Designing a nanobody against ribosome hibernation promoting factor

The target is ribosome hibernation promoting factor: MKINLSGHHVEVNDSIKEHIEEKFSKIANHFPTLIALDVIISKEHHKHQVELTTTYEGGRISATGTDEVMYPAIASAAKKLDAALKHRKGQLKANLHTKPDPTTPEIAHEKVQEMNLA

The starting binder is a nanobody of 123 residues: DVQLVESGGGLVQPGGSLRLSCAASGFTSSILNMSWFRQAPGKEREFIGAIVVRNGYTYYADSEKGRFTISRDNSKNTLYLQMNSLRPEDTAVYYCAAYGEDPDNPLDGIRYWGQGTLVTVSS

Predicted structure:
Amino acid sequence: MKINLSGHHVEVNDSIKEHIEEKFSKIANHFPTLIALDVIISKEHHKHQVELTTTYEGGRISATGTDEVMYPAIASAAKKLDAALKHRKGQLKANLHTKPDPTTPEIAHEKVQEMNLA
Amino acid sequence: DVQLVESGGGLVQPGGSLRLSCAASGFTSSILNMSWFRQAPGKEREFIGAIVVRNGYTYYADSEKGRFTISRDNSKNTLYLQMNSLRPEDTAVYYCAAYGEDPDNPLDGIRYWGQGTLVTVSS
Repeated sequence: MKINLSGHHVEVNDSIKEHIEEKFSKIANHFPTLIALDVIISKEHHKHQVELTTTYEGGRISATGTDEVMYPAIASAAKKLDAALKHRKGQLKANLHTKPDPTTPEIAHEKVQEMNLA
Repeated sequence: DVQLVESGGGLVQPGGSLRLSCAASGFTSSILNMSWFRQAPGKEREFIGAIVVRNGYTYYADSEKGRFTISRDNSKNTLYLQMNSLRPEDTAVYYCAAYGEDPDNPLDGIRYWGQGTLVTVSS
């Protein structure tokens, strides 16, 4: 997984990049179809904001973490990204035996899902 | 378990200096950064600054006016806060915090807090 890291009013160094690569390598092991992760770290007055963006199974997934301390902000964003990816993966599995229309989140009728999942 | 023990607090006159220490022990996880906070009576806890353990990069809250300096002894996992030109409004309980990864769940962060050390600035 390729990581594109940029800073906005924050010095981004190799130590920060290595930390991000190590933390997100574990996500990549569970989601091997991820190709790239865009990471923006910014500082606004008293807080760091970390924005993450990736594409999973044709859909854009994003997450934001905020903390006064940089590394907790990164961890918050990573935890939210992992949860969002797991949630999307679960949605796709729930629709496995229905041929969903490809656009918005499919509302699988309760009856159809139960018939196909049991 | 990581434990944090602050020391060096006490009574000091305005214009004086104090150096606070925070000894960290019990590392079974990697500590990524350490930080100082303070809380004056009746106020919210206020961030002072932090240091990144790997490379020593320090940063401070925008309200910090250059009177406080954070440093760390890499060999002892001890965090320091040097406070100069102290004022009565600096009276607070000062807390050390550390942030690390849960070894069983690396995406989960753990923040550890010390019990605090009281600094009183009064004539």

Numbering runs sequentially along each chain, without an antibody scheme, and residues are the binder's unless called the target's. The site spans two target helices, one bearing E18, E22 and K23, the other Y71, P72 and K79, along with nearby strands and loops. The nanobody meets it with its binding loops, CDR1, CDR2 and CDR3, and part of its framework. Every structure and binding outcome here is computed rather than measured.

We begin with N55→T/Y59→I/E101→H/L107→W. In CDR2, N55 grazes target S15 and Y59 lies against target H48 and M70. In CDR3, E101 pairs with target K23 and L107 touches target I27 and D82. Is predicted binding gained or reduced? Reduced, so the starting design remains the running best. No reliable pose emerges to show which edit is responsible.

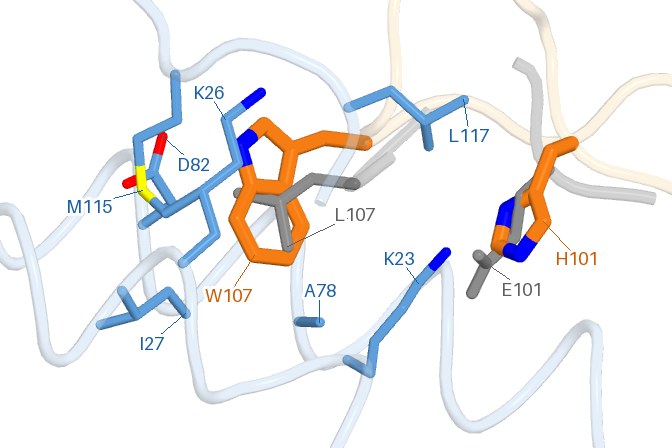
L107→W and E101→H near target K23, I27 and D82, with old side chains gray, new ones orange and target residues blue. Here and below, any dashes link polar atoms that lie close in one sampled model; the description keeps to bonds found in a majority of the models.

The next candidate is L32→T/Y57→R/Y59→D/N105→D. L32 in CDR1 rests on target H19 and Y71, Y59 hydrogen-bonds to the target's M70 backbone, and Y57 and N105 have no steady partner. Which way does predicted binding move? Upward, making this the running best. D59 forms a salt bridge with target K43, while T32 and R57 only brush the target. The new charge pair may offset the lost packing, though no edit is isolated.

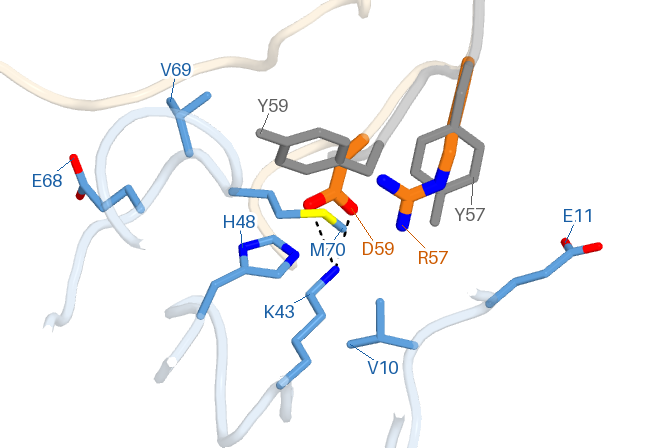
Y59→D and Y57→R near target K43, H48 and M70.

Consider T32→K/N55→S/D59→K/D108→W. T32 grazes target Y71, N55 hydrogen-bonds to target S15, D59 pairs with target K43, and D108 in CDR3 touches target K79. Is the modelled effect enhancing, neutral or detrimental? Strongly detrimental, with no dependable pose. Plausibly, K59 repels target K43, and tryptophan suits target K79 less than an acid does.

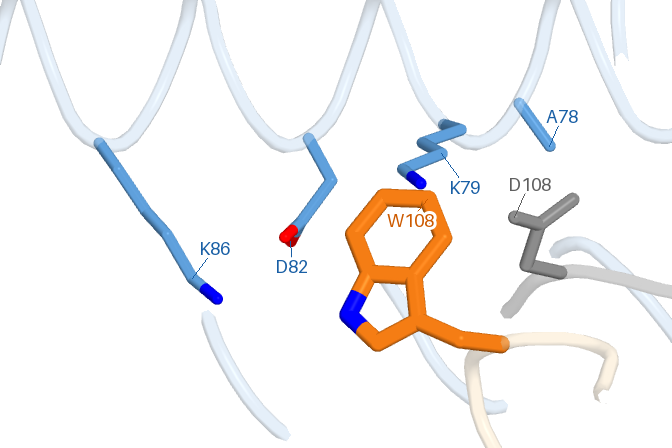
D108→W near target A78, K79 and D82.

V52 in CDR2 sits against target Y71. Does V52→I gain or lose predicted affinity? Neither, so the edit is not kept. Isoleucine meets the same ring, and its extra carbon apparently adds little here.

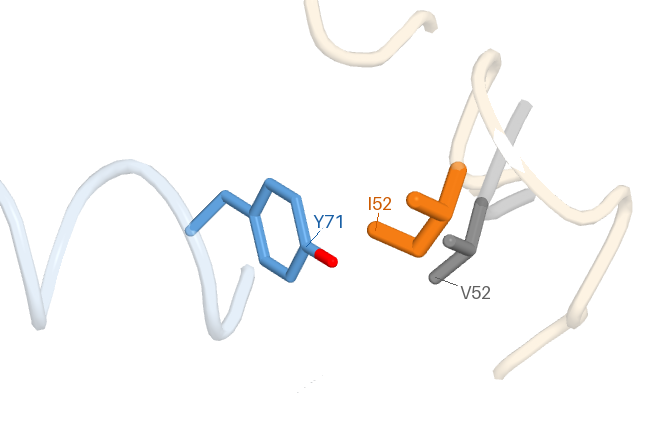
V52→I beside target Y71.

Suppose we have N33→E/V52→I/D59→Y. N33 in CDR1 skims target V69, Y71 and P72, V52 touches target Y71, and D59 pairs with target K43. Would we expect a poorer binder? No, a far better one, and the new running best. E33 presses against target V69 and Y71 and hydrogen-bonds to the latter's backbone. I52 reaches target I16, Y59 recovers its original contacts, and framework D62 takes over target K43. Backbone hydrogen bonds may fix the loops in place, and since V52→I alone was neutral, the other edits or the combination probably matter.

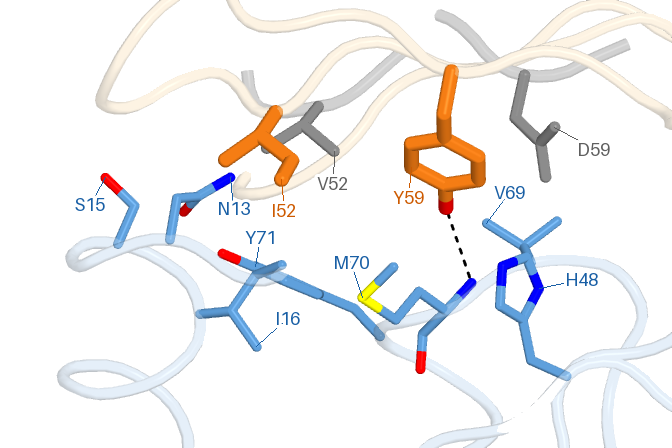
D59→Y and V52→I near target I16, H48, M70 and Y71.

T32 now leans on target Y71. What happens when the binder carries T32→R? Binding is predicted to improve, and the edit is kept. Arginine touches the same ring, while Y99 gains a hydrogen bond to target K23 and F37 leaves target E68. The longer side chain may cover the ring better, but the contacts do not settle it.

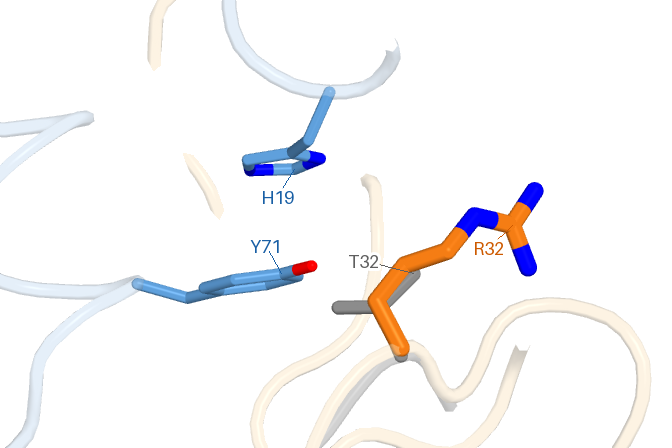
T32→R beside target H19 and Y71.

Take I52→V/R57→Y/D104→Y/R111→E. I52 touches target I16 and Y71, R57 pairs with target E11, D104 has no steady partner, and R111 pairs with target D67 while touching target P72. In which direction does computed binding shift? It stays about level, and the running best stands. V52 loses target I16, but Y57 covers target E11 and I16, and the Y60 backbone bonds to target K43. These gains may balance the repulsion between E111 and target D67.

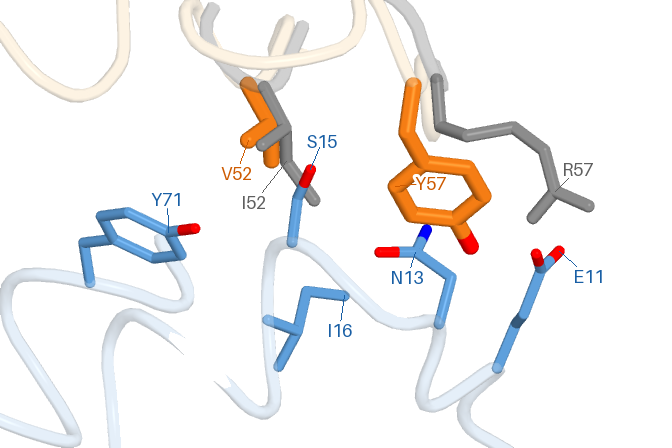
I52→V and R57→Y near target E11, I16 and Y71.

Now comes R32→F/A50→I/R54→K/D108→N. R32 rests on target Y71, A50 grazes target V69, R54 bridges to target E18 and E22, and D108 to target K79. How would you classify the predicted effect? Severely detrimental. The binder docks differently, with I50 on target Y71 and P72, K54 near the like-charged target K26, and N108 bonded to target K80. Added bulk at 50 and lost salt bridges could both contribute.

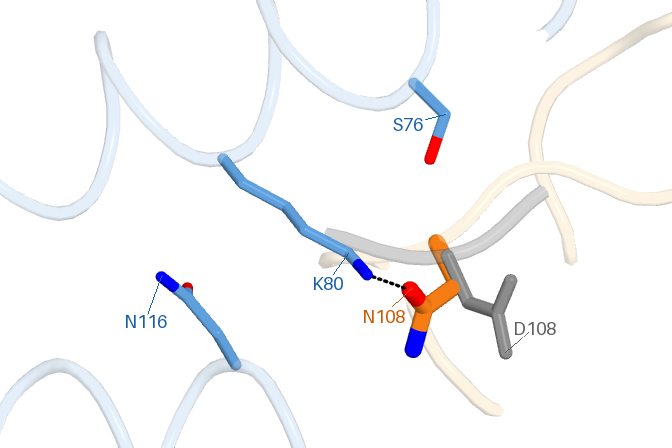
D108→N near target S76, K80 and N116, with the old binder laid onto the new pose.

In R57→W/P103→G, the old R57 pairs with target E11, while P103 in CDR3 makes no lasting contact. Does this candidate gain or lose modelled affinity? It gains, and becomes the running best. W57 lies across target E11 and I16, S35 meets target V69, and G103 stays free. A broad ring may bury this patch better than arginine, though glycine could also help by relaxing CDR3.

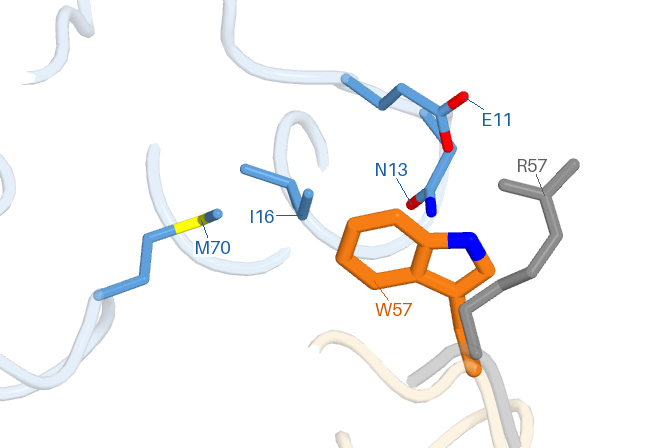
R57→W near target E11, N13, I16 and M70.

Imagine S35→E/N55→M, where S35 in CDR1 touches target V69 and N55 hydrogen-bonds to target S15. Is the predicted binder poorer? Yes, much poorer. Both new residues touch the same partners, but the hydrogen bond disappears, and R32, E33 and I52 each lose packing. A larger, charged residue at 35 may disturb the fit around it.

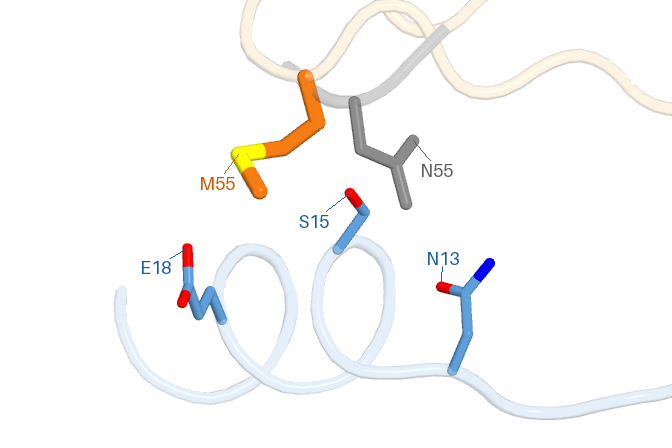
N55→M near target N13, S15 and E18.

Within CDR3, Y99 lies against target Y71, P72 and A75, E101 pairs with target K23, and P106 rests on target K26. What follows from Y99→D/E101→G/P106→G? Binding is expected to deteriorate. D99 keeps only target P72, G101 loses contact, and the G106 backbone bonds to target K26. Removing a ring and a salt bridge probably hurts, and glycines may loosen the loop.

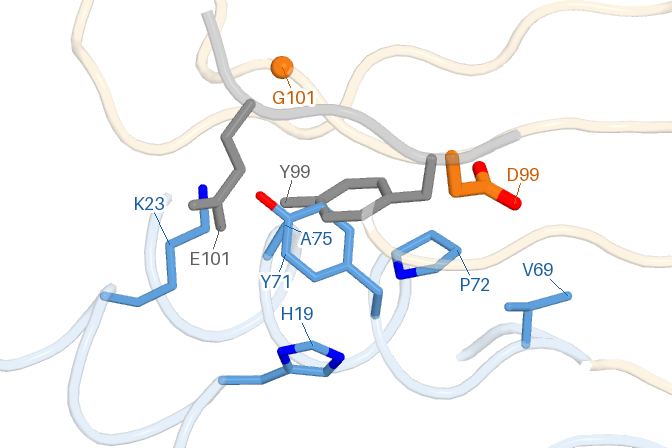
Y99→D and E101→G near target K23, Y71, P72 and A75.

S35→G/D108→T alters the serine on target V69 and the aspartate paired with target K79. Which way does predicted binding go? Downward. G35 loses contact and T108 offers target K79 only a hydrogen bond. D105 picks up the salt bridge, but apparently cannot compensate, as CDR2 also loses contacts with target S15 and I16.

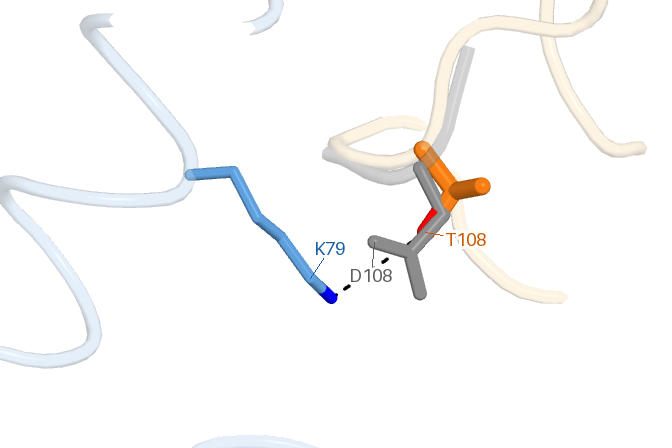
D108→T beside target K79.

Turn to R32→E/P106→A/L107→S/R111→Y. R32 touches target H19 and Y71, P106 target K26, and L107 target I27 and D82, while R111 pairs with target D67. Is the computed effect enhancing, neutral or detrimental? Detrimental. E32 keeps its packing but sits near the acidic target E22. A106 meets target I27, S107 shifts to target K79, and Y111 retains only target P72. Repulsion and the loss of leucine's hydrophobic bulk are plausible causes.

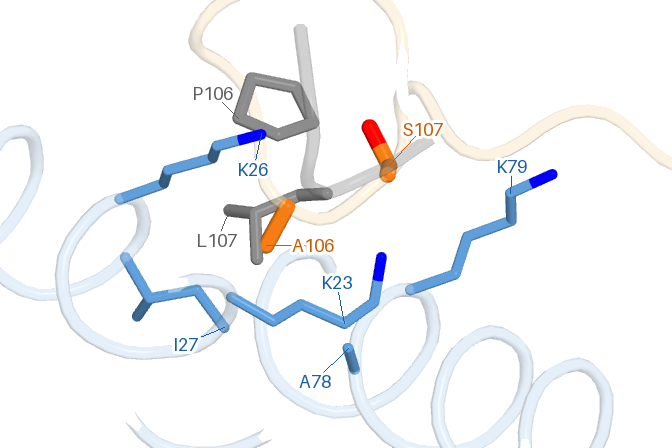
P106→A and L107→S near target K26, I27 and K79, with the old binder laid onto the new pose.

E33 bonds to the target's Y71 backbone, and I52 and W57 share target I16. Does E33→H/I52→V/W57→R gain or lose predicted affinity? It loses heavily, and no trustworthy pose is found. Valine and arginine have each been tolerated at these positions, so suspicion falls on H33, without proof.

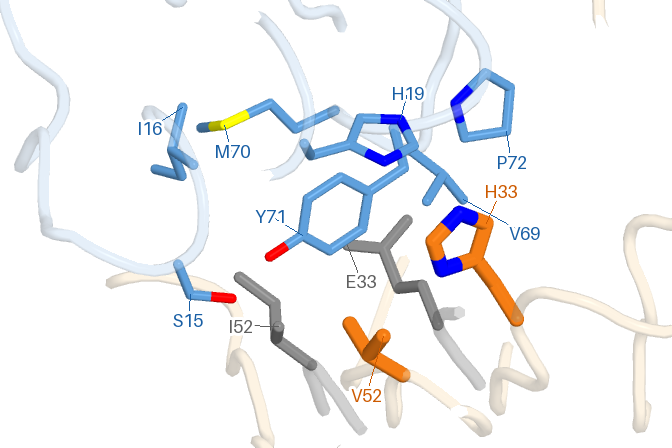
E33→H and I52→V near target I16, V69 and Y71.

R54 touches target S15 and forms salt bridges with target E18 and E22. Would R54→Y be expected to make a poorer binder? Yes. Tyrosine only brushes target S15 and E18, and N55 loses its hydrogen bond. This lone edit suggests that the acidic patch favors arginine's positive charge and reach.

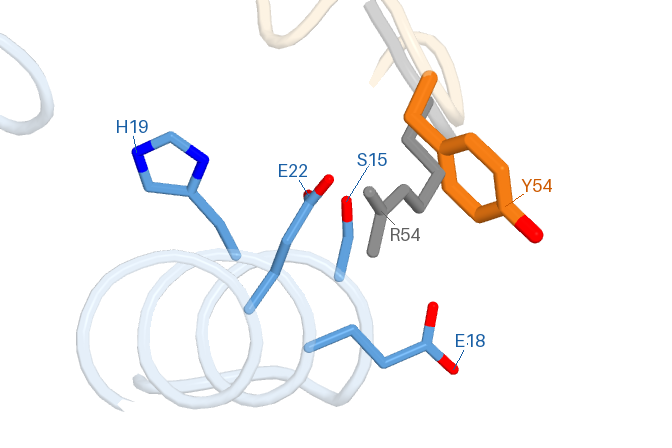
R54→Y near target S15, E18 and E22.

With E33→K/R54→G/Y99→L/P106→N, we replace E33 and Y99 on target Y71, R54 on target E18 and E22, and P106 on target K26. What happens to binding? It is predicted to deteriorate sharply, with no convincing pose. Lysine cannot accept a hydrogen bond as glutamate can, and glycine has no charged side chain, so several losses probably add up.

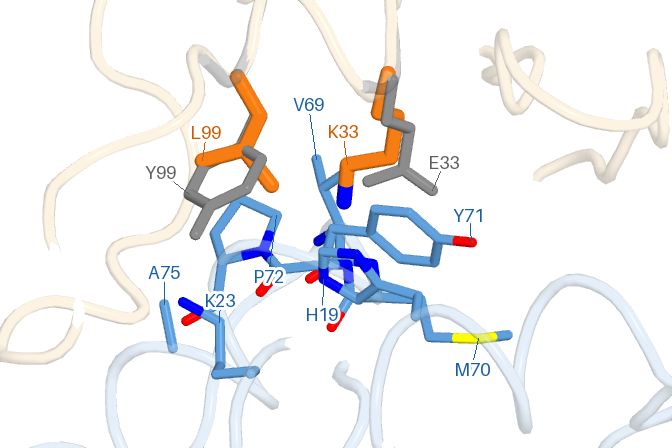
E33→K and Y99→L near target V69, Y71 and P72, with the variant laid onto the earlier design's pose.

Look at R32→L/I52→V/W57→Y/E101→D. R32 touches target H19 and Y71, I52 and W57 meet target I16, and E101 pairs with target K23. Is modelled binding gained or reduced? Reduced. Y57 keeps its partners, but L32 loses target H19, V52 loses target I16, and D101 scarcely reaches target K23. Each replacement is smaller, so lost reach is a likely explanation.

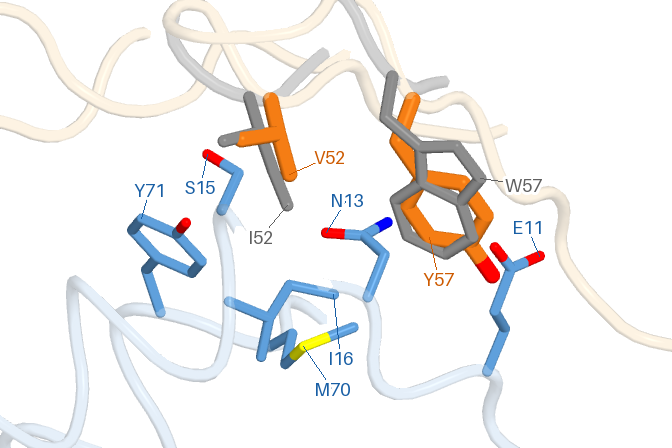
W57→Y and I52→V near target E11, I16 and Y71.

S35→M/Y59→R/E101→K changes S35 on target V69, Y59 on target H48 and M70, and E101 opposite target K23. In which direction does predicted binding move? Steeply downward. Without a reliable pose, we can only infer crowding at 35, lost aromatic packing at 59, or repulsion between K101 and target K23.

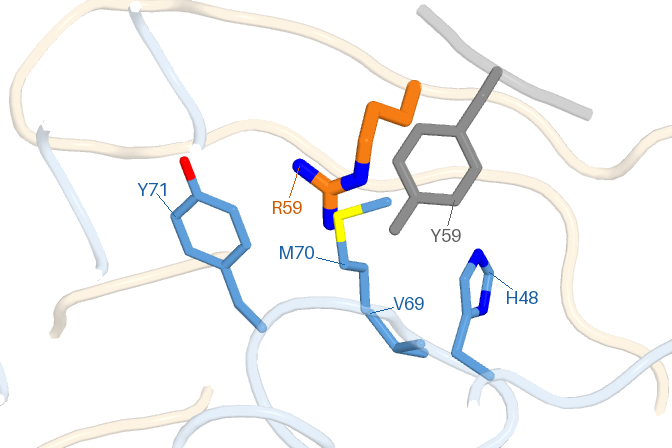
Y59→R near target H48, V69 and M70.

The best design overall is the candidate that introduced R57→W/P103→G. It differs from the start by L32→R/N33→E/V52→I/Y57→W/P103→G/N105→D and is predicted to bind far better, with a confidently modelled interface.

Its sequence is: DVQLVESGGGLVQPGGSLRLSCAASGFTSSIREMSWFRQAPGKEREFIGAIIVRNGWTYYADSEKGRFTISRDNSKNTLYLQMNSLRPEDTAVYYCAAYGEDGDDPLDGIRYWGQGTLVTVSS

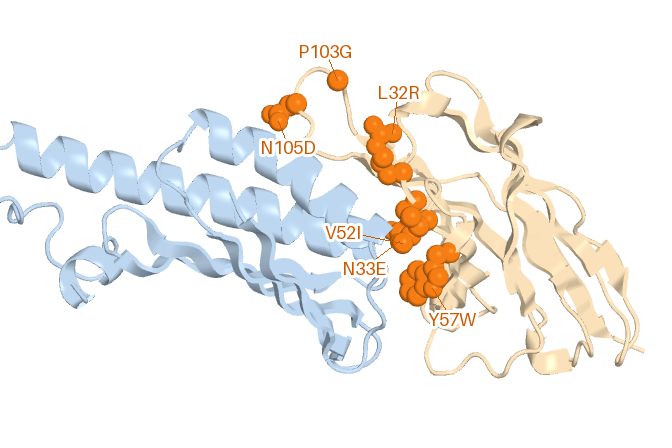
The whole final complex, with the target pale blue, the binder pale orange and side chains that differ from the start as orange spheres.

What, then, does this target want? The predictions favor a close fit around target V69 through P72, with glutamate at 33 and tyrosine at 59 bonding to the target backbone, arginine at 32 and tyrosine at 99 against target Y71, and a small serine at 35. They favor isoleucine at 52 and tryptophan at 57 over target I16, asparagine at 55 beside target S15, and proline at 106 and leucine at 107 against target K26 and I27. They also favor complementary charges: R54 for target E18 and E22, E101 for target K23, and D108 for target K79.

Most of these preferences come from grouped edits, and only the arginines at 32 and 54 show an advantage in isolation. With that caution, the predictions argue against reversing or removing those paired charges, replacing E33, enlarging or removing the side chain at 35, and shortening several contact residues at once.